The surface this binder covers on its target, a lipoyl-binding domain-containing protein from Chryseobacterium, has two neighbouring parts. One is a stretch near the N-terminus bearing arginine, proline, serine and methionine. The other is a loop and strand where greasy side chains alternate with acidic ones.

Target sequence: MKIEEIRIPSMMGENVKVKKWYVKNNEMVKKNSLLVEIESGDFDMEINSNYSGKLKILLQEDSYGKTNDVLCTITY

The binder is a 114-residue nanobody, numbered sequentially rather than by an antibody scheme.

Starting sequence: QVQLQESGGGLVQAGGSLRLSCAASGSTLPFLMAGWYRQAPGKQREFVAISYGERAYYAGSVKGRFTISRDNAKNTVYLQMNSLEPEDTAVYYCNVDVNRRAYWGQGTQVTVSA

A model of the two together, with the target as the first chain:
């Protein structure tokens, strides 16, 4: 069993809003599935999965995180 | 350690074009995210463009005029700037995210004369 983390990219700063999840917690996702939209004060960004597996959401919709915070994990 | 070298800046008349390049050295890892920011004198650094995966994102003021692209084989990021305006005058910084760490170049000056 392997757990891979998907994090807020290192260039996004200290006040990054989780704007929308396009997938549900515990959903099976595929590589390149659209997962989440996050918002910096500069722009919005959509993040896709790099892996196929079971998604666990760690930062909920409408919450805030910062650079390198874990958005979700994928277990496969 | 990743090092970034910007090039392609200079003086250009309004309506002209420039292409900025940002070459990474010291790592063979592909960029997760690469982008361009700019800072005019007396102003805060502002977002210009970001390439993330197969998507590109632009500031409203440059959309339709600027295009970000990259060549992963050369670890190089580009910014094609068309229809330049005096308001585009700034130091342009490239910025990349490699192995969960952000790197910044030293900047290249772009000056657009009326």
């Amino acid at each position: 069993m392997k757990i891979e983390e998907i994090r807020i990219p290192s260039m996004m700063g200290e006040n990054v809003k989780v704007k929308k999840w396009y997938v549900k917690n515990n959903e099976m996702v595929k590589k390149n599935s659209l997962l989440v939209e996050i918002e910096s004060g500069d722009f919005d960004m959509e993040i896709n999965s790099n892996y196929s597996g079971k998604l666990k959401i760690l930062l909920q919709e409408d919450s805030y995180g910062k650079t390198n915070d874990v958005l979700c994990t994928i277990t496969y | 350690q990743v090092q970034l070298q910007e090039s392609g800046g200079g003086l250009v008349q309004a309506g002209g074009s420039l292409r900025l390049s940002c070459a990474a050295s010291g790592s063979t890892l592909p960029f997760l995210m690469a982008g361009w920011y700019r800072q005019a004198p007396g102003k805060q650094r502002e977002f210009v463009a970001i390439s993330y995966g197969e998507r590109a994102y632009y500031a409203g003021s440059v959309k339709g005029r600027f295009t970000i692209s990259r060549d992963n084989a050369k670890n190089t990021v580009y910014l094609q700037m068309n229809s330049l305006e005096p308001e585009d005058t700034a130091v342009y910084y490239c910025n990349v995210d490699v192995n969960r760490r952000a790197y910044w170049g030293q900047g290249t000056q772009v000056t657009v004369s009326a």

At the outset, binder M33, F47, I50, Y52 and N95 meet the nonpolar target residues P9, M11, F43, M45 and I47. Around them, binder R55 and Y57 engage target E46, D97 engages target S10, and R100 lies against target R7.

Every structure here, and every gain, loss or tie, is a computational estimate rather than a measurement. Each variant is built on the current lead and compared with it, beginning with the starting design.

## Variant 1

In what direction, if any, would M33→Y in CDR1 and R100→Y in CDR3 move binding?

Result: Neither way; predicted binding stays about level, and the lead stands. Y33 gives up target M45 but hydrogen-bonds to target S10 and M11. Y100 removes a positive charge beside target R7 and bonds to that residue's backbone. These attractive-looking contacts bring no net gain.

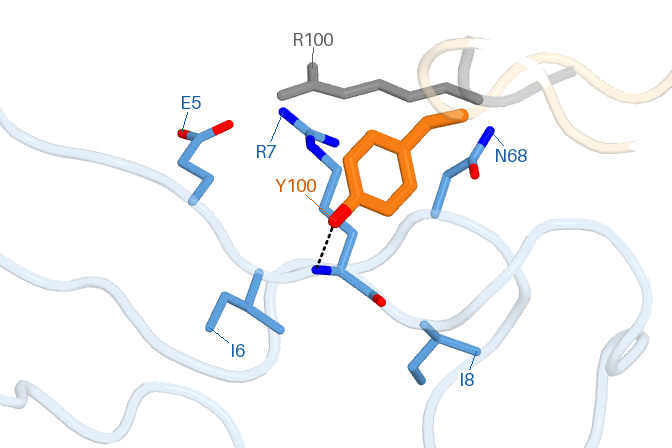
R100→Y near target R7 and N68, with the old side chain gray, the new one orange and target residues blue. Throughout, dashed lines are the polar contacts of just the one model drawn; only those that persist from model to model count as bonds in the text.

## Variant 2

Should Y57→S in CDR2, with D97→S and R101→G in CDR3, go into affinity maturation?

Result: No; they are predicted to undermine binding. The variant cannot be placed reliably, so its contacts are unknown. In the lead, Y57 lies against target D44 and M45, D97 bonds to target S10, and R101 only grazes it. Shorter side chains may fail to reach these partners.

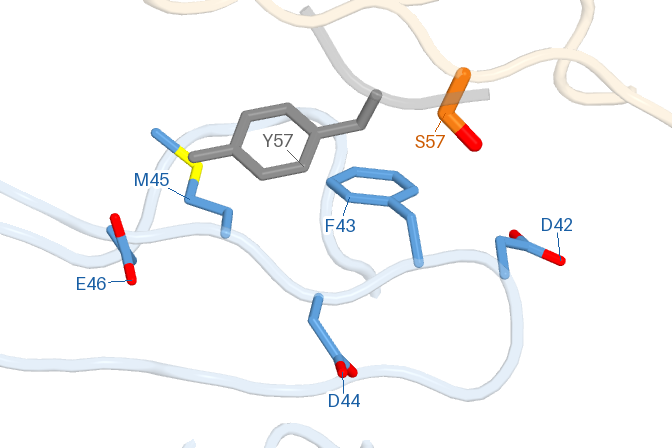
Y57→S beside target D44, M45 and E46.

## Variant 3

What happens to binding if we go with M33→A in CDR1, plus G53→R and Y57→D in CDR2?

Result: It improves in the prediction, and all three mutations enter the lead. Where glycine had no lasting contact, R53 forms a salt bridge with target E4, lies along I6 and I47, and bonds to the N48 backbone. Arginine suits such a spot, with a greasy stem and a charged tip.

The smaller A33 keeps target P9 and M11 but releases M45. D57 shifts to target F43 and the D44 backbone. R53 is a tempting explanation, but nothing isolates it.

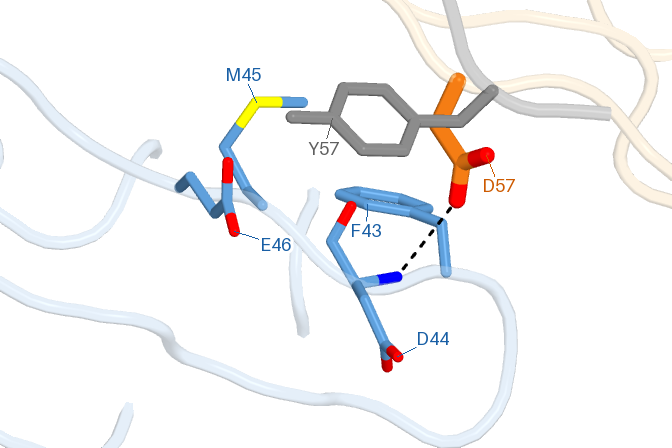
Y57→D beside target F43, D44, M45 and E46.

## Variant 4

Which way would I50→L in CDR2 and R100→V in CDR3 move binding?

Result: Sharply downward, by prediction, with no trustworthy bound arrangement. The lead's I50 nestles against target M11 and F43, and leucine branches differently. R100 by now forms a salt bridge with target E5, which valine cannot make. Either change could be responsible.

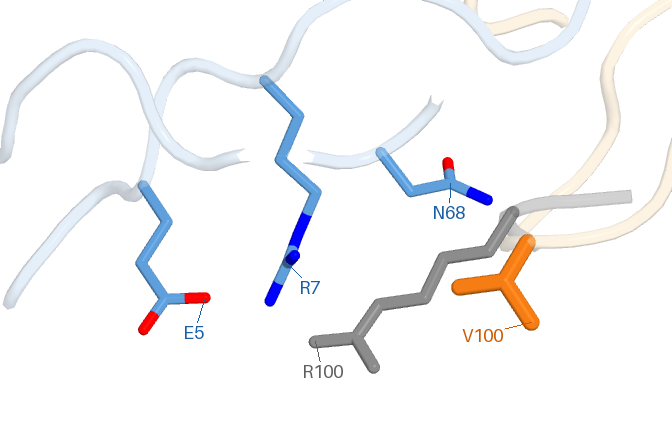
R100→V, laid onto the earlier design's pose, near target E5, R7 and N68.

## Variant 5

Do L32→A in CDR1, A56→V in CDR2 and A102→E in CDR3 belong in the maturation round?

Result: No; computed binding falls steeply, and the binder's placement is uncertain. In the lead, L32 touches target P9, A56 has no regular partner, and A102 sits against target S10. Glutamate may be too bulky or too charged there, though its effect cannot be separated out.

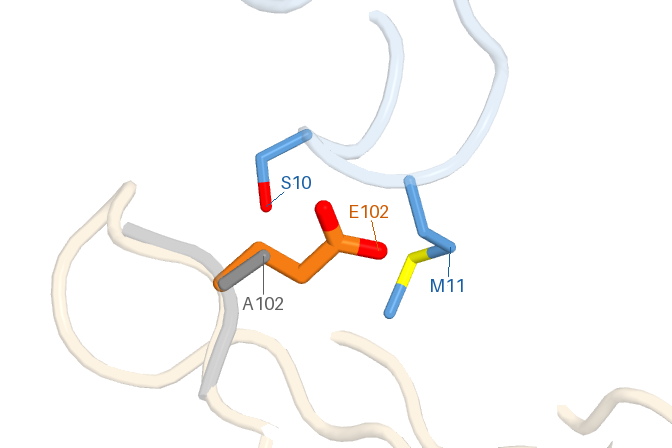
A102→E, laid onto the earlier design's pose, near target S10 and M11.

## Variant 6

What if we choose Y52→Q in CDR2 and A102→H in CDR3?

Result: Predicted binding gets much weaker, and no dependable complex emerges. Y52 spreads its ring over target P9, M45 and I47 while bonding to the R7 backbone. Glutamine can hydrogen-bond but lacks that broad face. Histidine, meanwhile, may crowd target S10.

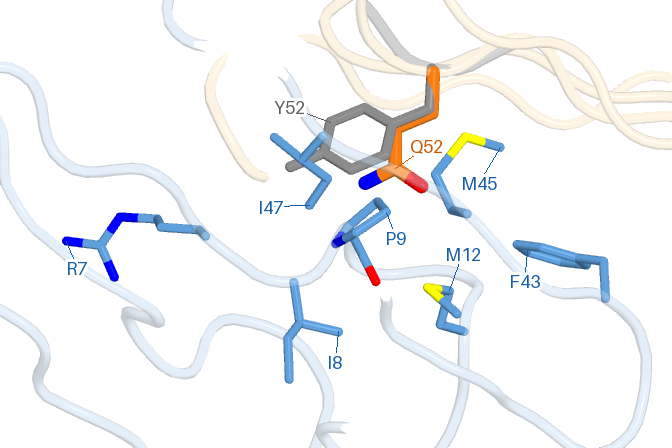
Y52→Q, laid onto the earlier design's pose, among target R7, P9, M45 and I47.

## Variant 7

Where would the reversions A33→M and R53→G, together with R100→N, take binding?

Result: Downward in the model, so the lead is unchanged. G53 abandons target E4, I6, I47 and N48. N100 exchanges target E5, R7 and N68 for a bond to the S10 backbone. M33 reaches target F43 and M45, while binder Y52 leaves target P9 and I47. Losing both salt bridges plausibly contributes.

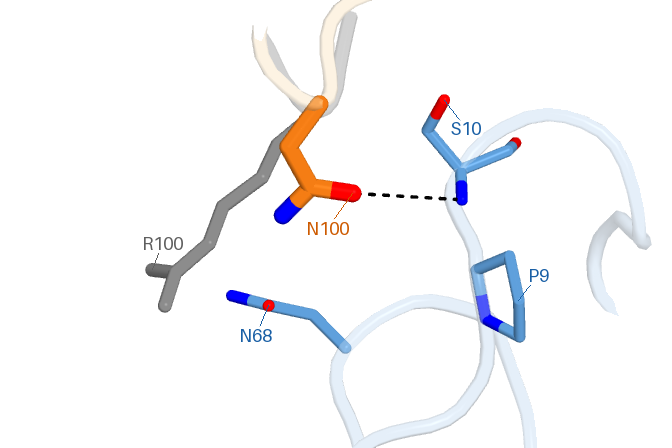
R100→N, with the old binder laid onto the new pose, near target P9, S10 and N68.

## Variant 8

Should A33→M and A34→M in CDR1 advance, along with R100→N?

Result: No; they appear to damage predicted binding badly, leaving no credible fit. Both alanines lie near target M11, A34 only marginally, and adjacent methionines may overfill the space. Asparagine also cannot replace R100's salt bridge to target E5.

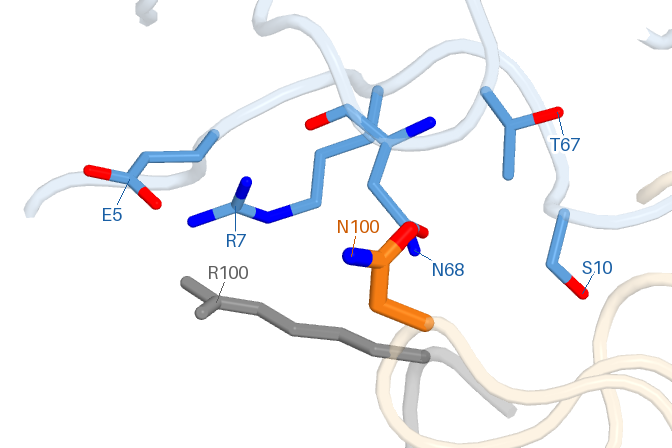
R100→N, laid onto the earlier design's pose, near target E5, R7 and N68.

## Variant 9

What becomes of binding with D57→Y, R100→Q and R101→V?

Result: It is expected to weaken. Y57 regains target M45 and the E46 backbone, but Q100 keeps only target R7, losing E5 and N68. V101 drops a faint contact with target S10. The losses around position 100 may outweigh the tyrosine's broader footprint.

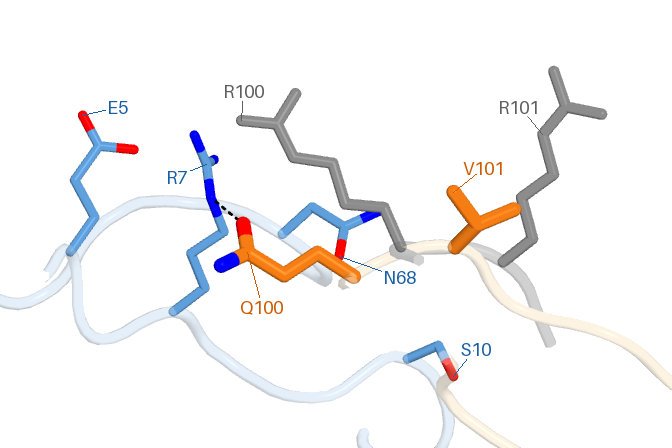
R100→Q and R101→V near target E5, R7, S10 and N68.

## Variant 10

In what direction would R53→Y in CDR2 and N95→L in CDR3 push binding?

Result: Downward, as computed. Y53 still covers target I6 and I47 and finds the R7 backbone, but forfeits the E4 salt bridge and the N48 bond. L95 touches target M11 just as asparagine did, while binder D57 loses its hold on target F43 and D44. Nonpolar contact may be only part of what position 53 needs.

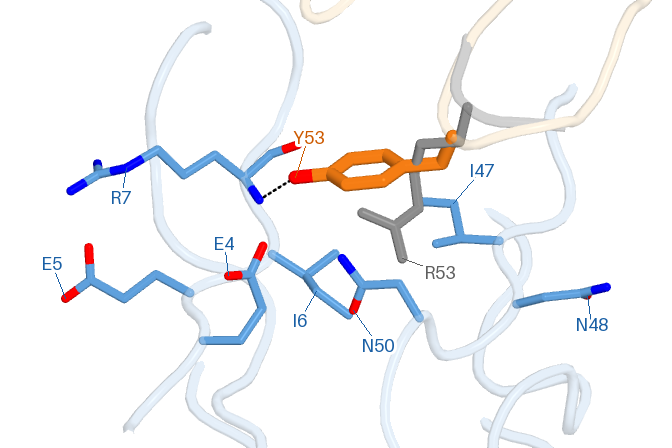
R53→Y near target E4, I6, I47 and N48.

## Variant 11

Are D57→H in CDR2 and A102→S in CDR3 candidates for maturation?

Result: Yes; they give a large predicted boost, and both join the lead. H57 leaves target F43 and D44 to rest on M45 and bond to the E46 backbone. Removing a negative charge from this acidic stretch may help. S102 keeps alanine's contacts with target S10.

Binder R55 also moves, trading its salt bridge with target E46 for contacts with N32, N48 and S49. Neither mutation can take sole credit.

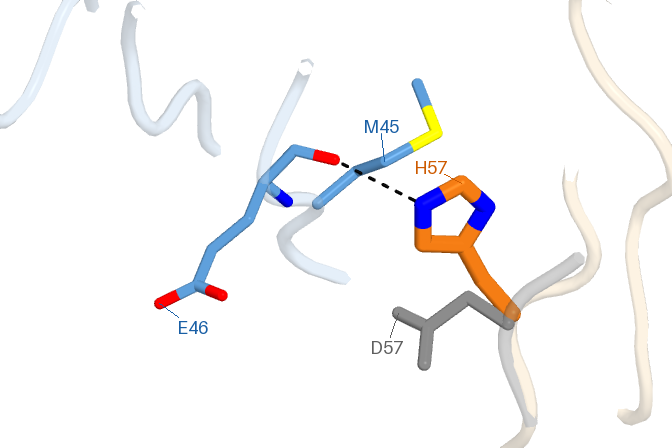
D57→H, with the old binder laid onto the new pose, beside target M45 and E46.

## Variant 12

What happens if we make N99→G alone, in CDR3?

Result: Modelled binding improves, and G99 is carried forward. Asparagine had no consistent partner, whereas glycine's backbone bonds to target R7. Glycine permits unusual backbone angles, which may let the loop settle differently. Binder framework residue Y37 also gains target M11 and D42, although binder L32, A33 and D97 each shed some contact.

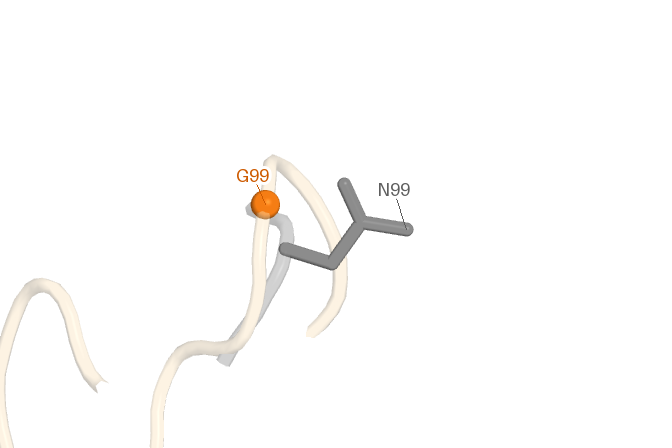
N99→G, with no target residue close enough to be drawn.

## Variant 13

Which way does binding go with I50→L, Y52→F and R100→L?

Result: Downward, according to the prediction. L50 swaps target P9 for M45. F52 preserves the ring contacts but has no hydroxyl for the target R7 backbone. L100 keeps target R7 and N68 but loses the E5 salt bridge. Much of the nonpolar contact survives, which suggests that the polar links matter.

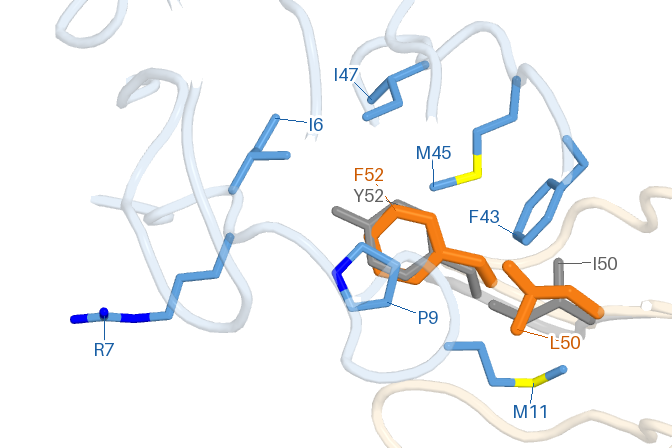
Y52→F and I50→L among target R7, P9, M11, F43, M45 and I47.

## Variant 14

Should I50→K go forward on its own?

Result: No; it severely undermines predicted binding, and the model finds no convincing placement. I50 is surrounded by target P9, M11 and F43. Lysine would probably bury a charge among side chains that cannot compensate for it.

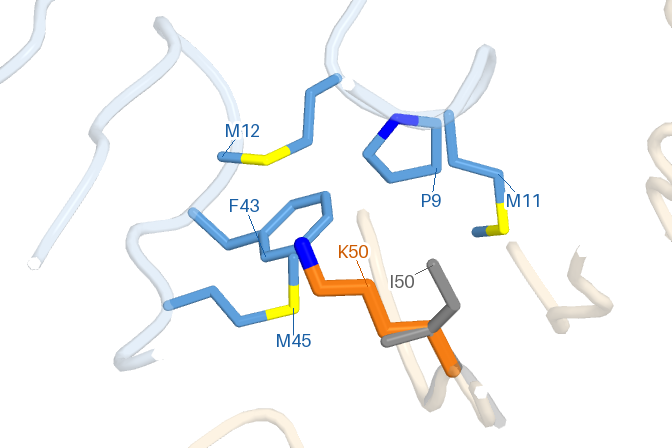
I50→K, laid onto the earlier design's pose, among target P9, M11 and F43.

## Variant 15

And what does D97→S do by itself?

Result: Computed binding becomes far weaker. Aspartate bonds to both the side chain and backbone of target S10, while serine manages only the side chain. Binder G99, R100 and S102 also lose polar links to target R7, E5 and S10, respectively. D97 therefore seems to position much of CDR3, and its loss may also have hurt variant 2.

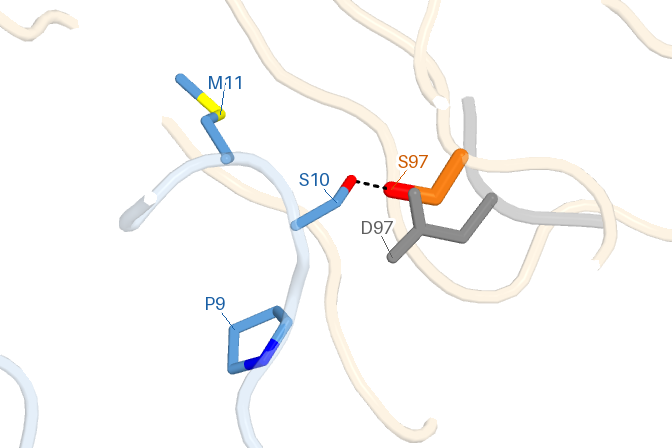
D97→S beside target P9, S10 and M11.

## Variant 16

In what direction, if any, would L32→Q in CDR1 move binding?

Result: Predicted binding stays roughly put, and the lead keeps L32. Leucine only brushes target R7, and glutamine finds no stable partner, as expected at an interface's rim. The bond from binder G99 to target R7 disappears too, so that bond may not be what makes glycine useful.

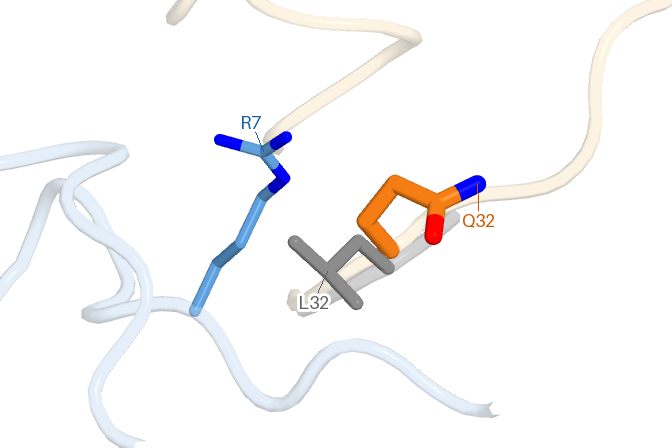
L32→Q near target R7.

## Variant 17

Should R53→G, R55→K and R100→Y enter the maturation round?

Result: No; the predicted loss is large. G53 surrenders target E4, I6 and N48. K55 gains a salt bridge with target E46 but loses arginine's bonds to target N32, S49 and N50. Y100 retains target R7 and N68 without the E5 salt bridge. The damage may well be shared.

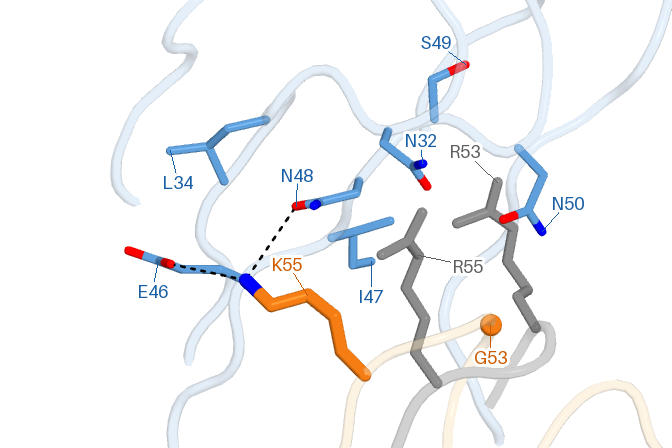
R55→K and R53→G near target N32, E46, N48, S49 and N50.

## What this target wants

The best design overall is variant 12, carrying M33→A, G53→R, Y57→H, N99→G and A102→S. Its interface is modelled with confidence, and it is predicted to bind far better than the start.

Final sequence: QVQLQESGGGLVQAGGSLRLSCAASGSTLPFLAAGWYRQAPGKQREFVAISYRERAHYAGSVKGRFTISRDNAKNTVYLQMNSLEPEDTAVYYCNVDVGRRSYWGQGTQVTVSA

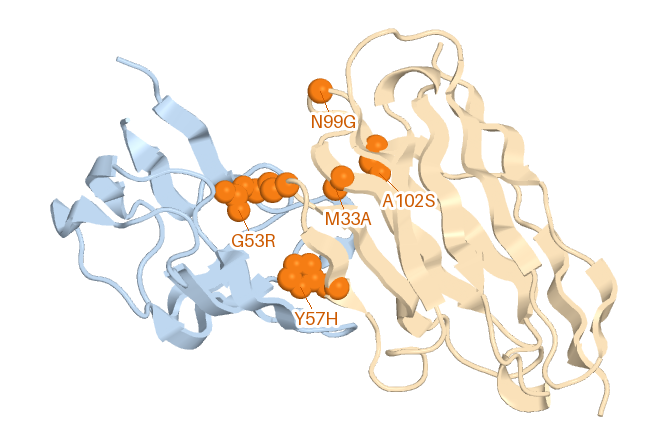
The final complex, with the target pale blue, the binder pale orange and side chains that differ from the start as orange spheres.

The predictions favor a nonpolar centre, with binder Y37, F47, I50 and Y52 covering target P9, M11, F43, M45 and I47. Position 50 suits isoleucine, and position 52 a ring with a hydroxyl. At target S10 they favor aspartate at binder position 97, with flexible G99 and small S102 nearby.

Around the edge, they favor binder R53 and R100 facing target E4 and E5, R55 bonding to target N32, S49 and N50, and H57 resting on target M45. Small A33 accompanies these, while position 32 tolerates glutamine. Most of these preferences come from combined mutations, and the firmest evidence concerns positions 50, 97 and 99.

The predictions argue most clearly against lysine at binder position 50 and serine at 97. More tentatively, they discourage bulk at 34 or 102, and giving up the arginines that reach the target's glutamates.